Client: What is the starting design, and how does it sit on its target?

The target is precorrin-2 C(20)-methyltransferase, or possibly one domain of it: MSGVGVGRLIGVGTGPGDPELLTVKAVKALGQADVLAYFAKAGRSGNGRAVVEGLLKPDLVELPLYYPVTTEIDKDDGAYKTQITDFYNASAEAVAAHLAAGRTVAVLSEGDPLFYGSYMHLHVRLANRFPVEVIPGITAMSGCWSLAGLPLVQGDDVLSVLPGTMAEAELGRRLADTEAAVIMKVGRNLPKIRRALAASGRLDQAVYVERGTMKNAAMTALAEKADDEAPYFSLVLVPGWKDRP

The starting design is a 67-residue minibinder: QKEKVETFFESSKRALKAYSKILPPEDFKKFKESYLKSIRSFVSEFEGMDEDFEAFLKEINSKFDNR

Here is the predicted structure of the unmutated complex.
Amino acid sequence: MSGVGVGRLIGVGTGPGDPELLTVKAVKALGQADVLAYFAKAGRSGNGRAVVEGLLKPDLVELPLYYPVTTEIDKDDGAYKTQITDFYNASAEAVAAHLAAGRTVAVLSEGDPLFYGSYMHLHVRLANRFPVEVIPGITAMSGCWSLAGLPLVQGDDVLSVLPGTMAEAELGRRLADTEAAVIMKVGRNLPKIRRALAASGRLDQAVYVERGTMKNAAMTALAEKADDEAPYFSLVLVPGWKDRP
Amino acid sequence: QKEKVETFFESSKRALKAYSKILPPEDFKKFKESYLKSIRSFVSEFEGMDEDFEAFLKEINSKFDNR
């Protein structure tokens, strides 16, 4: 039971980039919020914030939750893991102060709030303390396969969502054992991803998509992509649908 | 209520302290500015609390500017 006088936490999925792909429920939640929170690097407004910019009421209070800069910390796991844990704890307490004061806090999440997003770290810290609602969003992969016009799965097909940061051999094994796949976190991993796709016999099926539903979205057969350049908003799609009548 | 505002101030001090330990000074300054603005927005919903907010602001600036 929600406590009288405490606020609500709303995790708001902003979808894959196109403001027209916001849900009606997301738009309504933005109108109800007292505080808009979002994760960002210092000096940046964040991609989720950009999606909703035209919908923000003039008096909405913004609370950017800035990631710590880690360039002076060794990426070995101990010190970095402590710093990021402390960041999520501090972020949760900053939001909790508003919630305890009775304010509604909407937290923006690119794509869907519970799918590979920093909102999840607030969710797990706050959901047992305050009323929470999660508003789903269209994932980046759905935006990408929609742009490509590419059916991926049907019937009992398995769809695997695989991070491109995975070791090459494991990526190849997973690709051989699935009807369809979406490979995320492409970036500088593209050469490794090509090798894994080739080793599993899937390279000729793979479609590269960048910037999904954004203004400069582009797609091409991965086998025909001449370079290894991939921006952060890139995915590789591997359909299982190819022999469907 | 004045108690509600005072409770919010205490919770906010804890959040600011936590962030001061994890962010570089330039980034903490930006966070502090945004967070204090959110606190002022909350306090503005209550009559007669402007002086209380100014006292809180002096305390915060003293605590984090006198490193």

Consultant: The binder's first helix lies along a target helix, with F8, S11, A15, A18, Y19 and I22 facing the stretch from Q83 to A101. Its second helix covers the neighbouring target strand, V61 to Y66, and reaches the target's H98 and R103. All structures and binding effects here are a model's predictions, presumably sensible estimates, but not measurements.

Client: The first trial is T7->S, in the binder's first helix. What happens?

Consultant: It is predicted to boost binding, so it becomes the reference, the best design so far, on which the next trial builds. Neither threonine nor serine holds a steady contact with the target. Elsewhere, binder K4 gains a hydrogen bond to the backbone of target A101, and binder K30 leaves target Y66. These shifts do not clearly explain the gain.

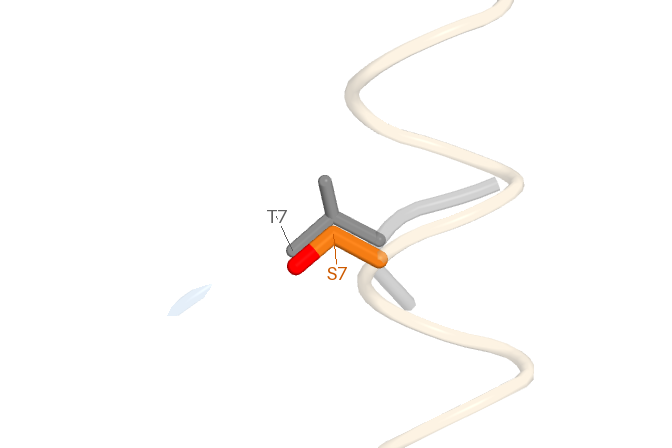
T7->S, with the old side chain gray and the new one orange; target residues, blue in these close-ups, are too distant to appear. The close-ups each come from a single predicted structure, whose polar contacts are dashed; the text follows the consensus of the predictions, so the two can differ.

Client: What about I22->V + D27->V?

Consultant: Computed binding goes up, and both substitutions join the reference. At the end of the first helix, V22 keeps isoleucine's contacts with target D86 and F87. In the second helix, V27 still meets target A42 and adds Y66, whose ring plausibly suits a nonpolar neighbour better than a carboxylate. Binder P24, K30 and F31 also pick up target P68, Y66 and L63, respectively. Neither substitution can be credited alone.

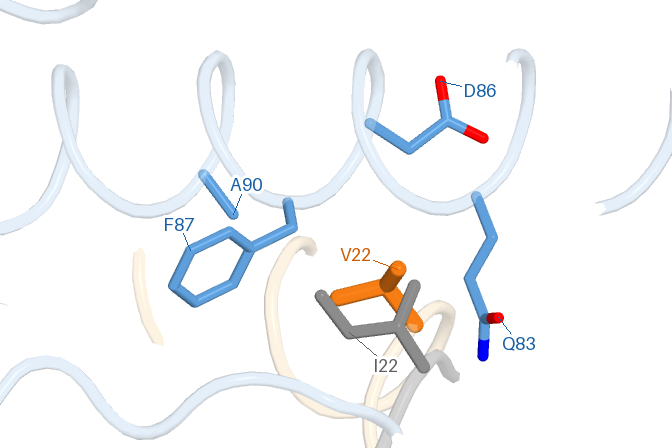
I22->V with target Q83, D86, F87 and A90.

Client: And F8->L, in the first helix?

Consultant: That is predicted to diminish binding sharply, so the reference stays. Phenylalanine spans target A97, H98 and A101, whereas leucine reaches only A97. Binder A15 and P24 also lose contact with target E93 and P68. Small alanines leave room on a helix surface, and I infer that a broad ring covers it better than a shorter, branched side chain.

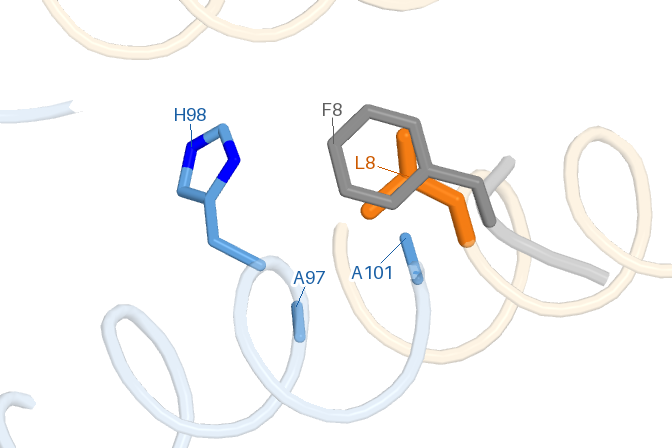
F8->L with target A97, H98 and A101.

Client: How does Y19->Q + I60->V fare?

Consultant: Computed binding goes down, and the pair is dropped. Binder Y19 rests against target F87, A90 and S91, hydrogen-bonding to S91. The variant adopts a different pose, with Q19 touching target L63 and hydrogen-bonding to H98 and the backbone of E62. Position 60, in the third helix, has no steady contact with either side chain. A polar amide may anchor poorly on the largely nonpolar original patch, though the trial does not isolate that effect.

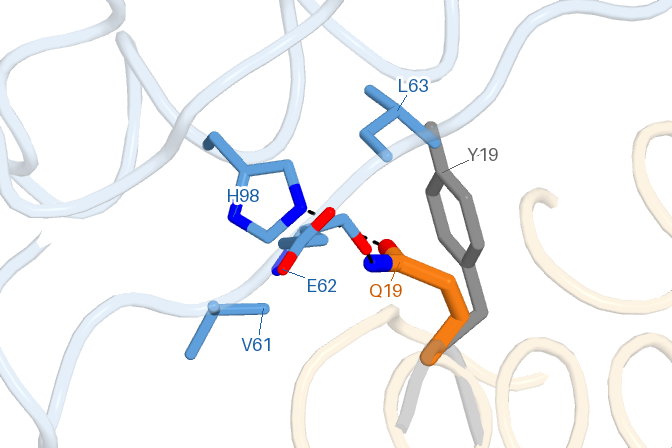
Y19->Q, with the old binder laid onto the new pose, beside target V61, E62, L63 and H98.

Client: What comes of S11->A + Y19->M?

Consultant: Here computed binding goes up by a large margin, and both are carried forward. A11 touches target A97 as serine does, and alanine favors a helix. M19 keeps tyrosine's contacts with target F87, A90 and S91 without its hydrogen bond, so that bond appears dispensable. Binder L23 gains target F87, and binder S41 gains target V61. Flexible, nonpolar methionine may let the surfaces settle together, but alanine could contribute too.

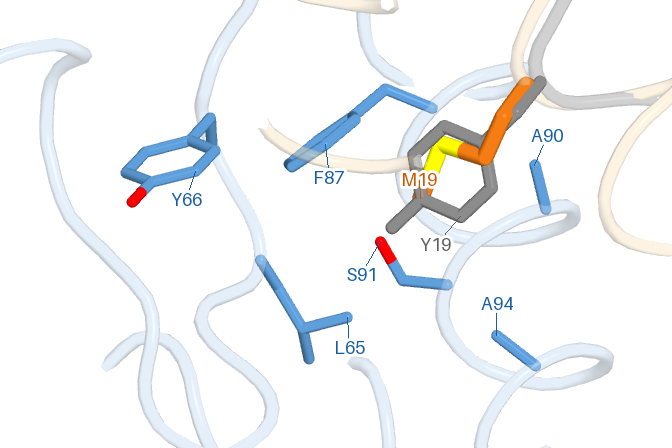
Y19->M with target L65, Y66, F87, A90, S91 and A94.

Client: What does Q1->D + E45->R do?

Consultant: Computed binding stays about level, and the reference stands. Position 1 has no steady target contact either way. In the reference, E45 in the second helix only grazes target R103. Arginine forms a salt bridge with target D34 but brings its positive charge near R103, so attraction and repulsion may offset each other. Binder F31 also loses target L63.

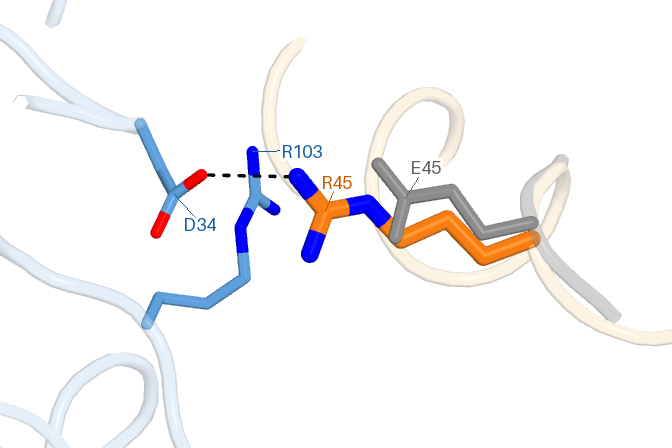
E45->R with target D34 and R103.

Client: What is the prediction for F8->E?

Consultant: Computed binding goes down steeply, and the substitution is set aside. The variant has no reliably predicted pose, so its contacts cannot be read. Replacing the ring over target A97, H98 and A101 with a carboxylate probably sacrifices nonpolar coverage and puts a charge where it is costly to bury.

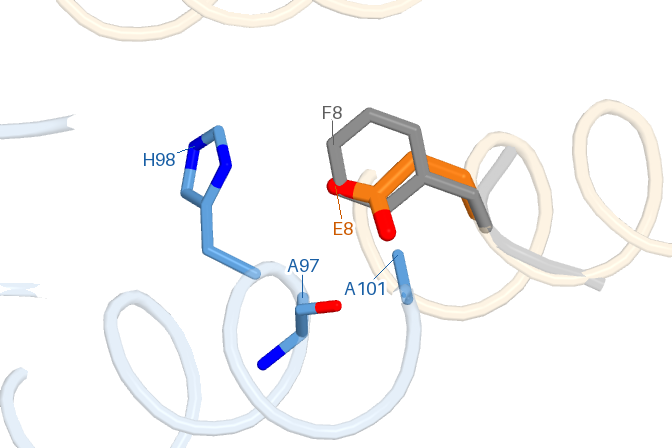
F8->E, with the variant laid onto the earlier design's pose, beside target A97, H98 and A101.

Client: And E51->G, in the third helix?

Consultant: It is predicted to leave binding essentially unchanged and is not kept. Neither residue makes steady contact with the target. Glycine generally weakens helices, but no such cost shows here.

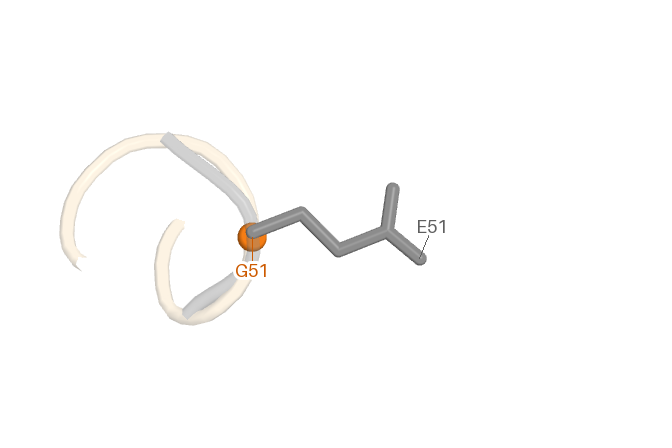
E51->G, with no target residue near enough to draw.

Client: How about E45->R + D52->L?

Consultant: Computed binding hardly moves, so the reference holds. R45 again sits near the like charge of target R103, this time without the salt bridge to target D34, and binder F31 again loses target L63. Position 52, in the third helix, has no steady contact before or after. The similar result without the bridge suggests that position 45 simply matters little.

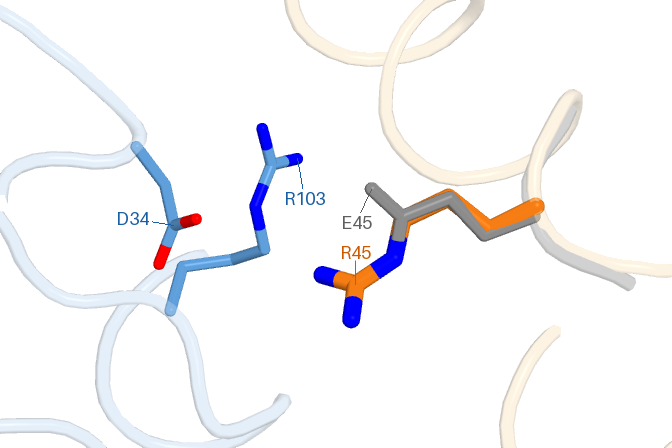
E45->R with target D34 and R103.

Client: What happens with S34->D, in the binder's second helix?

Consultant: No real change in binding is predicted, and serine stays. Aspartate keeps the contact with target P64 and adds a hydrogen bond to target Y66, while binder F31 loses target L63. A new hydrogen bond need not help, perhaps because both partners give up bonds to water to form it.

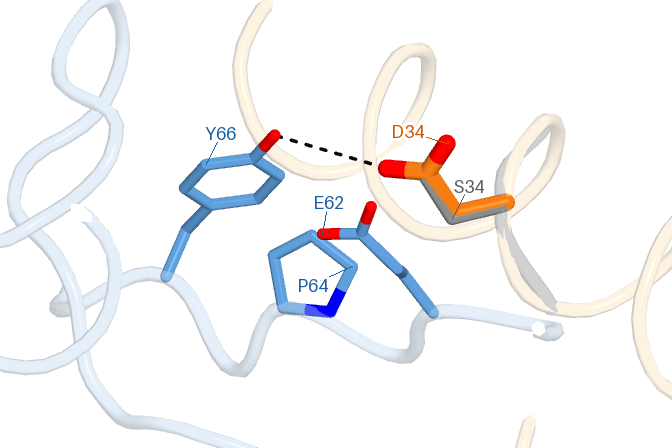
S34->D with target E62, P64 and Y66.

Client: And A15->V + F42->I?

Consultant: Together they are predicted to diminish binding, and neither is retained. In the first helix, V15 adds target E93 to alanine's contact with A94. In the second, I42 touches target H98 and A101, where phenylalanine touches A101 and R103. Binder S41 gains a backbone hydrogen bond with target R103, but binder K4, F8 and A11 lose their packing against target A101, H98 and A97, respectively. Valine's bulk may lift the first helix, or isoleucine may unsettle the area around F8; the trial cannot separate these.

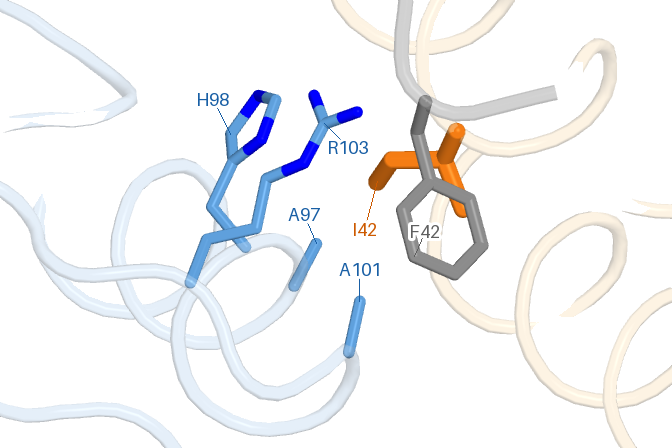
F42->I with target A97, H98, A101 and R103.

Client: What about P24->R + S38->F?

Consultant: Computed binding goes down a long way, and the reference stays. The variant cannot be placed on the target with confidence. In the reference, P24 in the loop between the first two helices touches target P68, and S38 in the second helix hydrogen-bonds to target H98, with a backbone hydrogen bond involving R103. Phenylalanine may crowd that small polar site, and losing proline may loosen the turn. Either could be responsible.

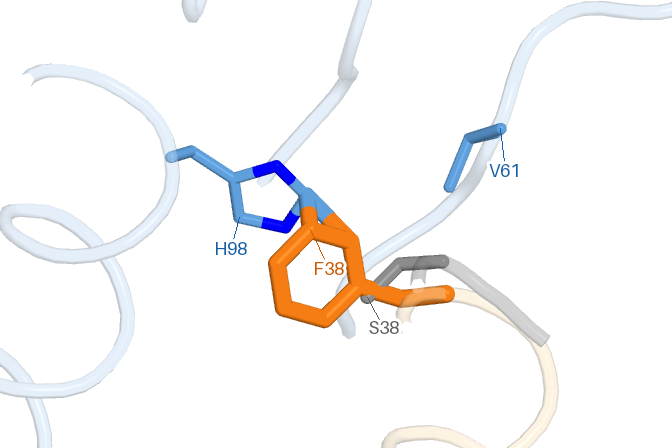
S38->F with target V61 and H98.

Client: How does L23->Y + E45->K turn out?

Consultant: Binding is predicted to remain much the same, so neither is adopted. In the loop, Y23 keeps leucine's contacts with target P68 and F87, adds Y66 and hydrogen-bonds to its backbone, but binder P24 loses P68. K45, like glutamate, only brushes target R103. The loop seems to accommodate a larger ring without profiting from it.

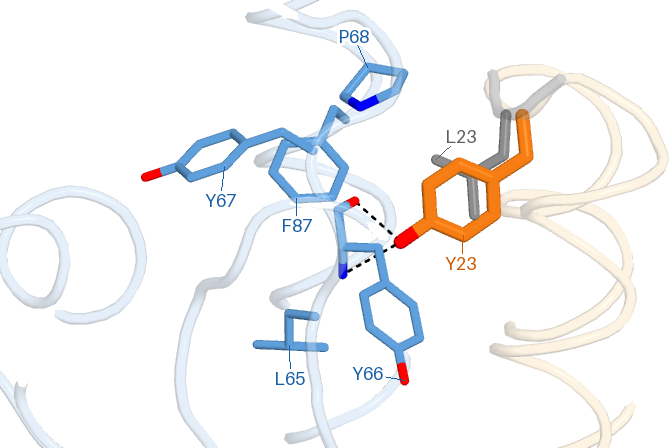
L23->Y with target L65, Y66, Y67, P68 and F87.

Client: And F8->M + F42->L?

Consultant: This pair is predicted to diminish binding and is discarded. M8 just skims target A97, giving up the ring's reach to H98 and A101. L42 preserves phenylalanine's contacts with target A101 and R103, while binder F31 loses target L63. Reduced coverage at position 8 is the likelier cause, given F8->L, though position 42 may contribute.

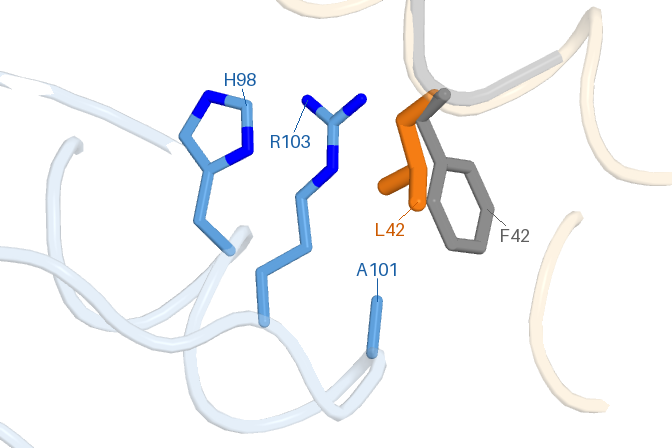
F42->L with target H98, A101 and R103.

Client: What does F8->T + Y35->M give?

Consultant: Computed binding goes down heavily, leaving the reference in place, and no trustworthy pose emerges. Threonine is probably too small to cover the target patch under F8. In the second helix, Y35 lies against target L63 and A94 and hydrogen-bonds to the A94 backbone, a bond methionine cannot reproduce. Since other replacements of F8 also fare poorly, the cost of losing Y35 remains uncertain.

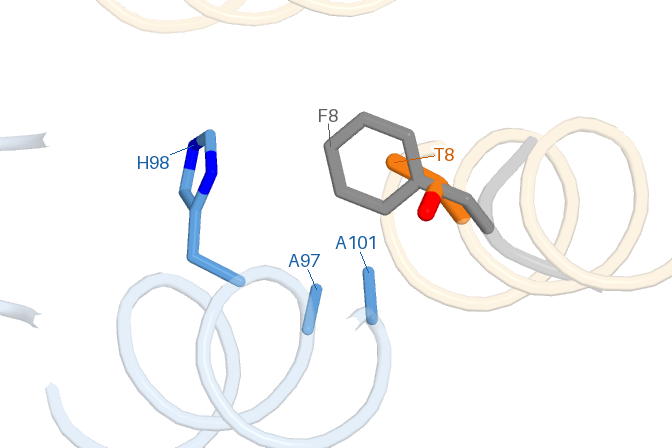
F8->T, with the variant laid onto the earlier design's pose, beside target A97, H98 and A101.

Client: What about K30->E, in the second helix?

Consultant: Computed binding holds roughly steady, and lysine stays. Glutamate keeps the contact with target Y66 and adds a hydrogen bond to the backbone of target G43. Either charge appears acceptable, perhaps because both side chains can lay their nonpolar stems against the ring.

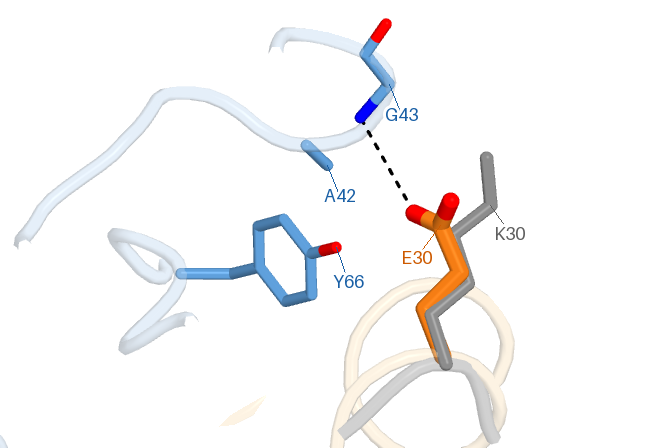
K30->E with target A42, G43 and Y66.

Client: Which design is best overall?

Consultant: The one carrying T7->S + S11->A + Y19->M + I22->V + D27->V. It is predicted to bind far better than the start, with a confidently modelled interface.

Its sequence is: QKEKVESFFEASKRALKAMSKVLPPEVFKKFKESYLKSIRSFVSEFEGMDEDFEAFLKEINSKFDNR

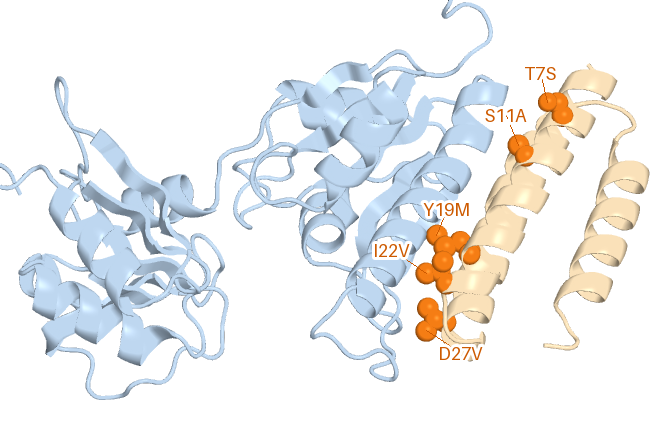
The whole final complex, with the target pale blue, the binder pale orange and side chains that differ from the start as orange spheres.

Client: So what does this target want from a binder?

Consultant: The predictions favor close, mostly nonpolar coverage of its alanine-rich helix and the adjacent strand. The clearest requirement is binder F8 over target A97, H98 and A101, since every variant replacing it fares worse. From paired substitutions, they also favor small alanines at binder positions 11 and 15, methionine at 19 against target F87, A90 and S91, and valines at 22 and 27, facing target F87 and Y66. Binder Y35, S38 and F42 are worth keeping for their contacts around target A94, H98 and A101, though none is tested alone.

They argue against a smaller or charged residue at binder position 8 and, more tentatively, against a polar one at 19, added bulk at 15 or 38, and losing P24. Charge changes and extra hydrogen bonds at binder positions 30, 34 and 45 bring no predicted gain.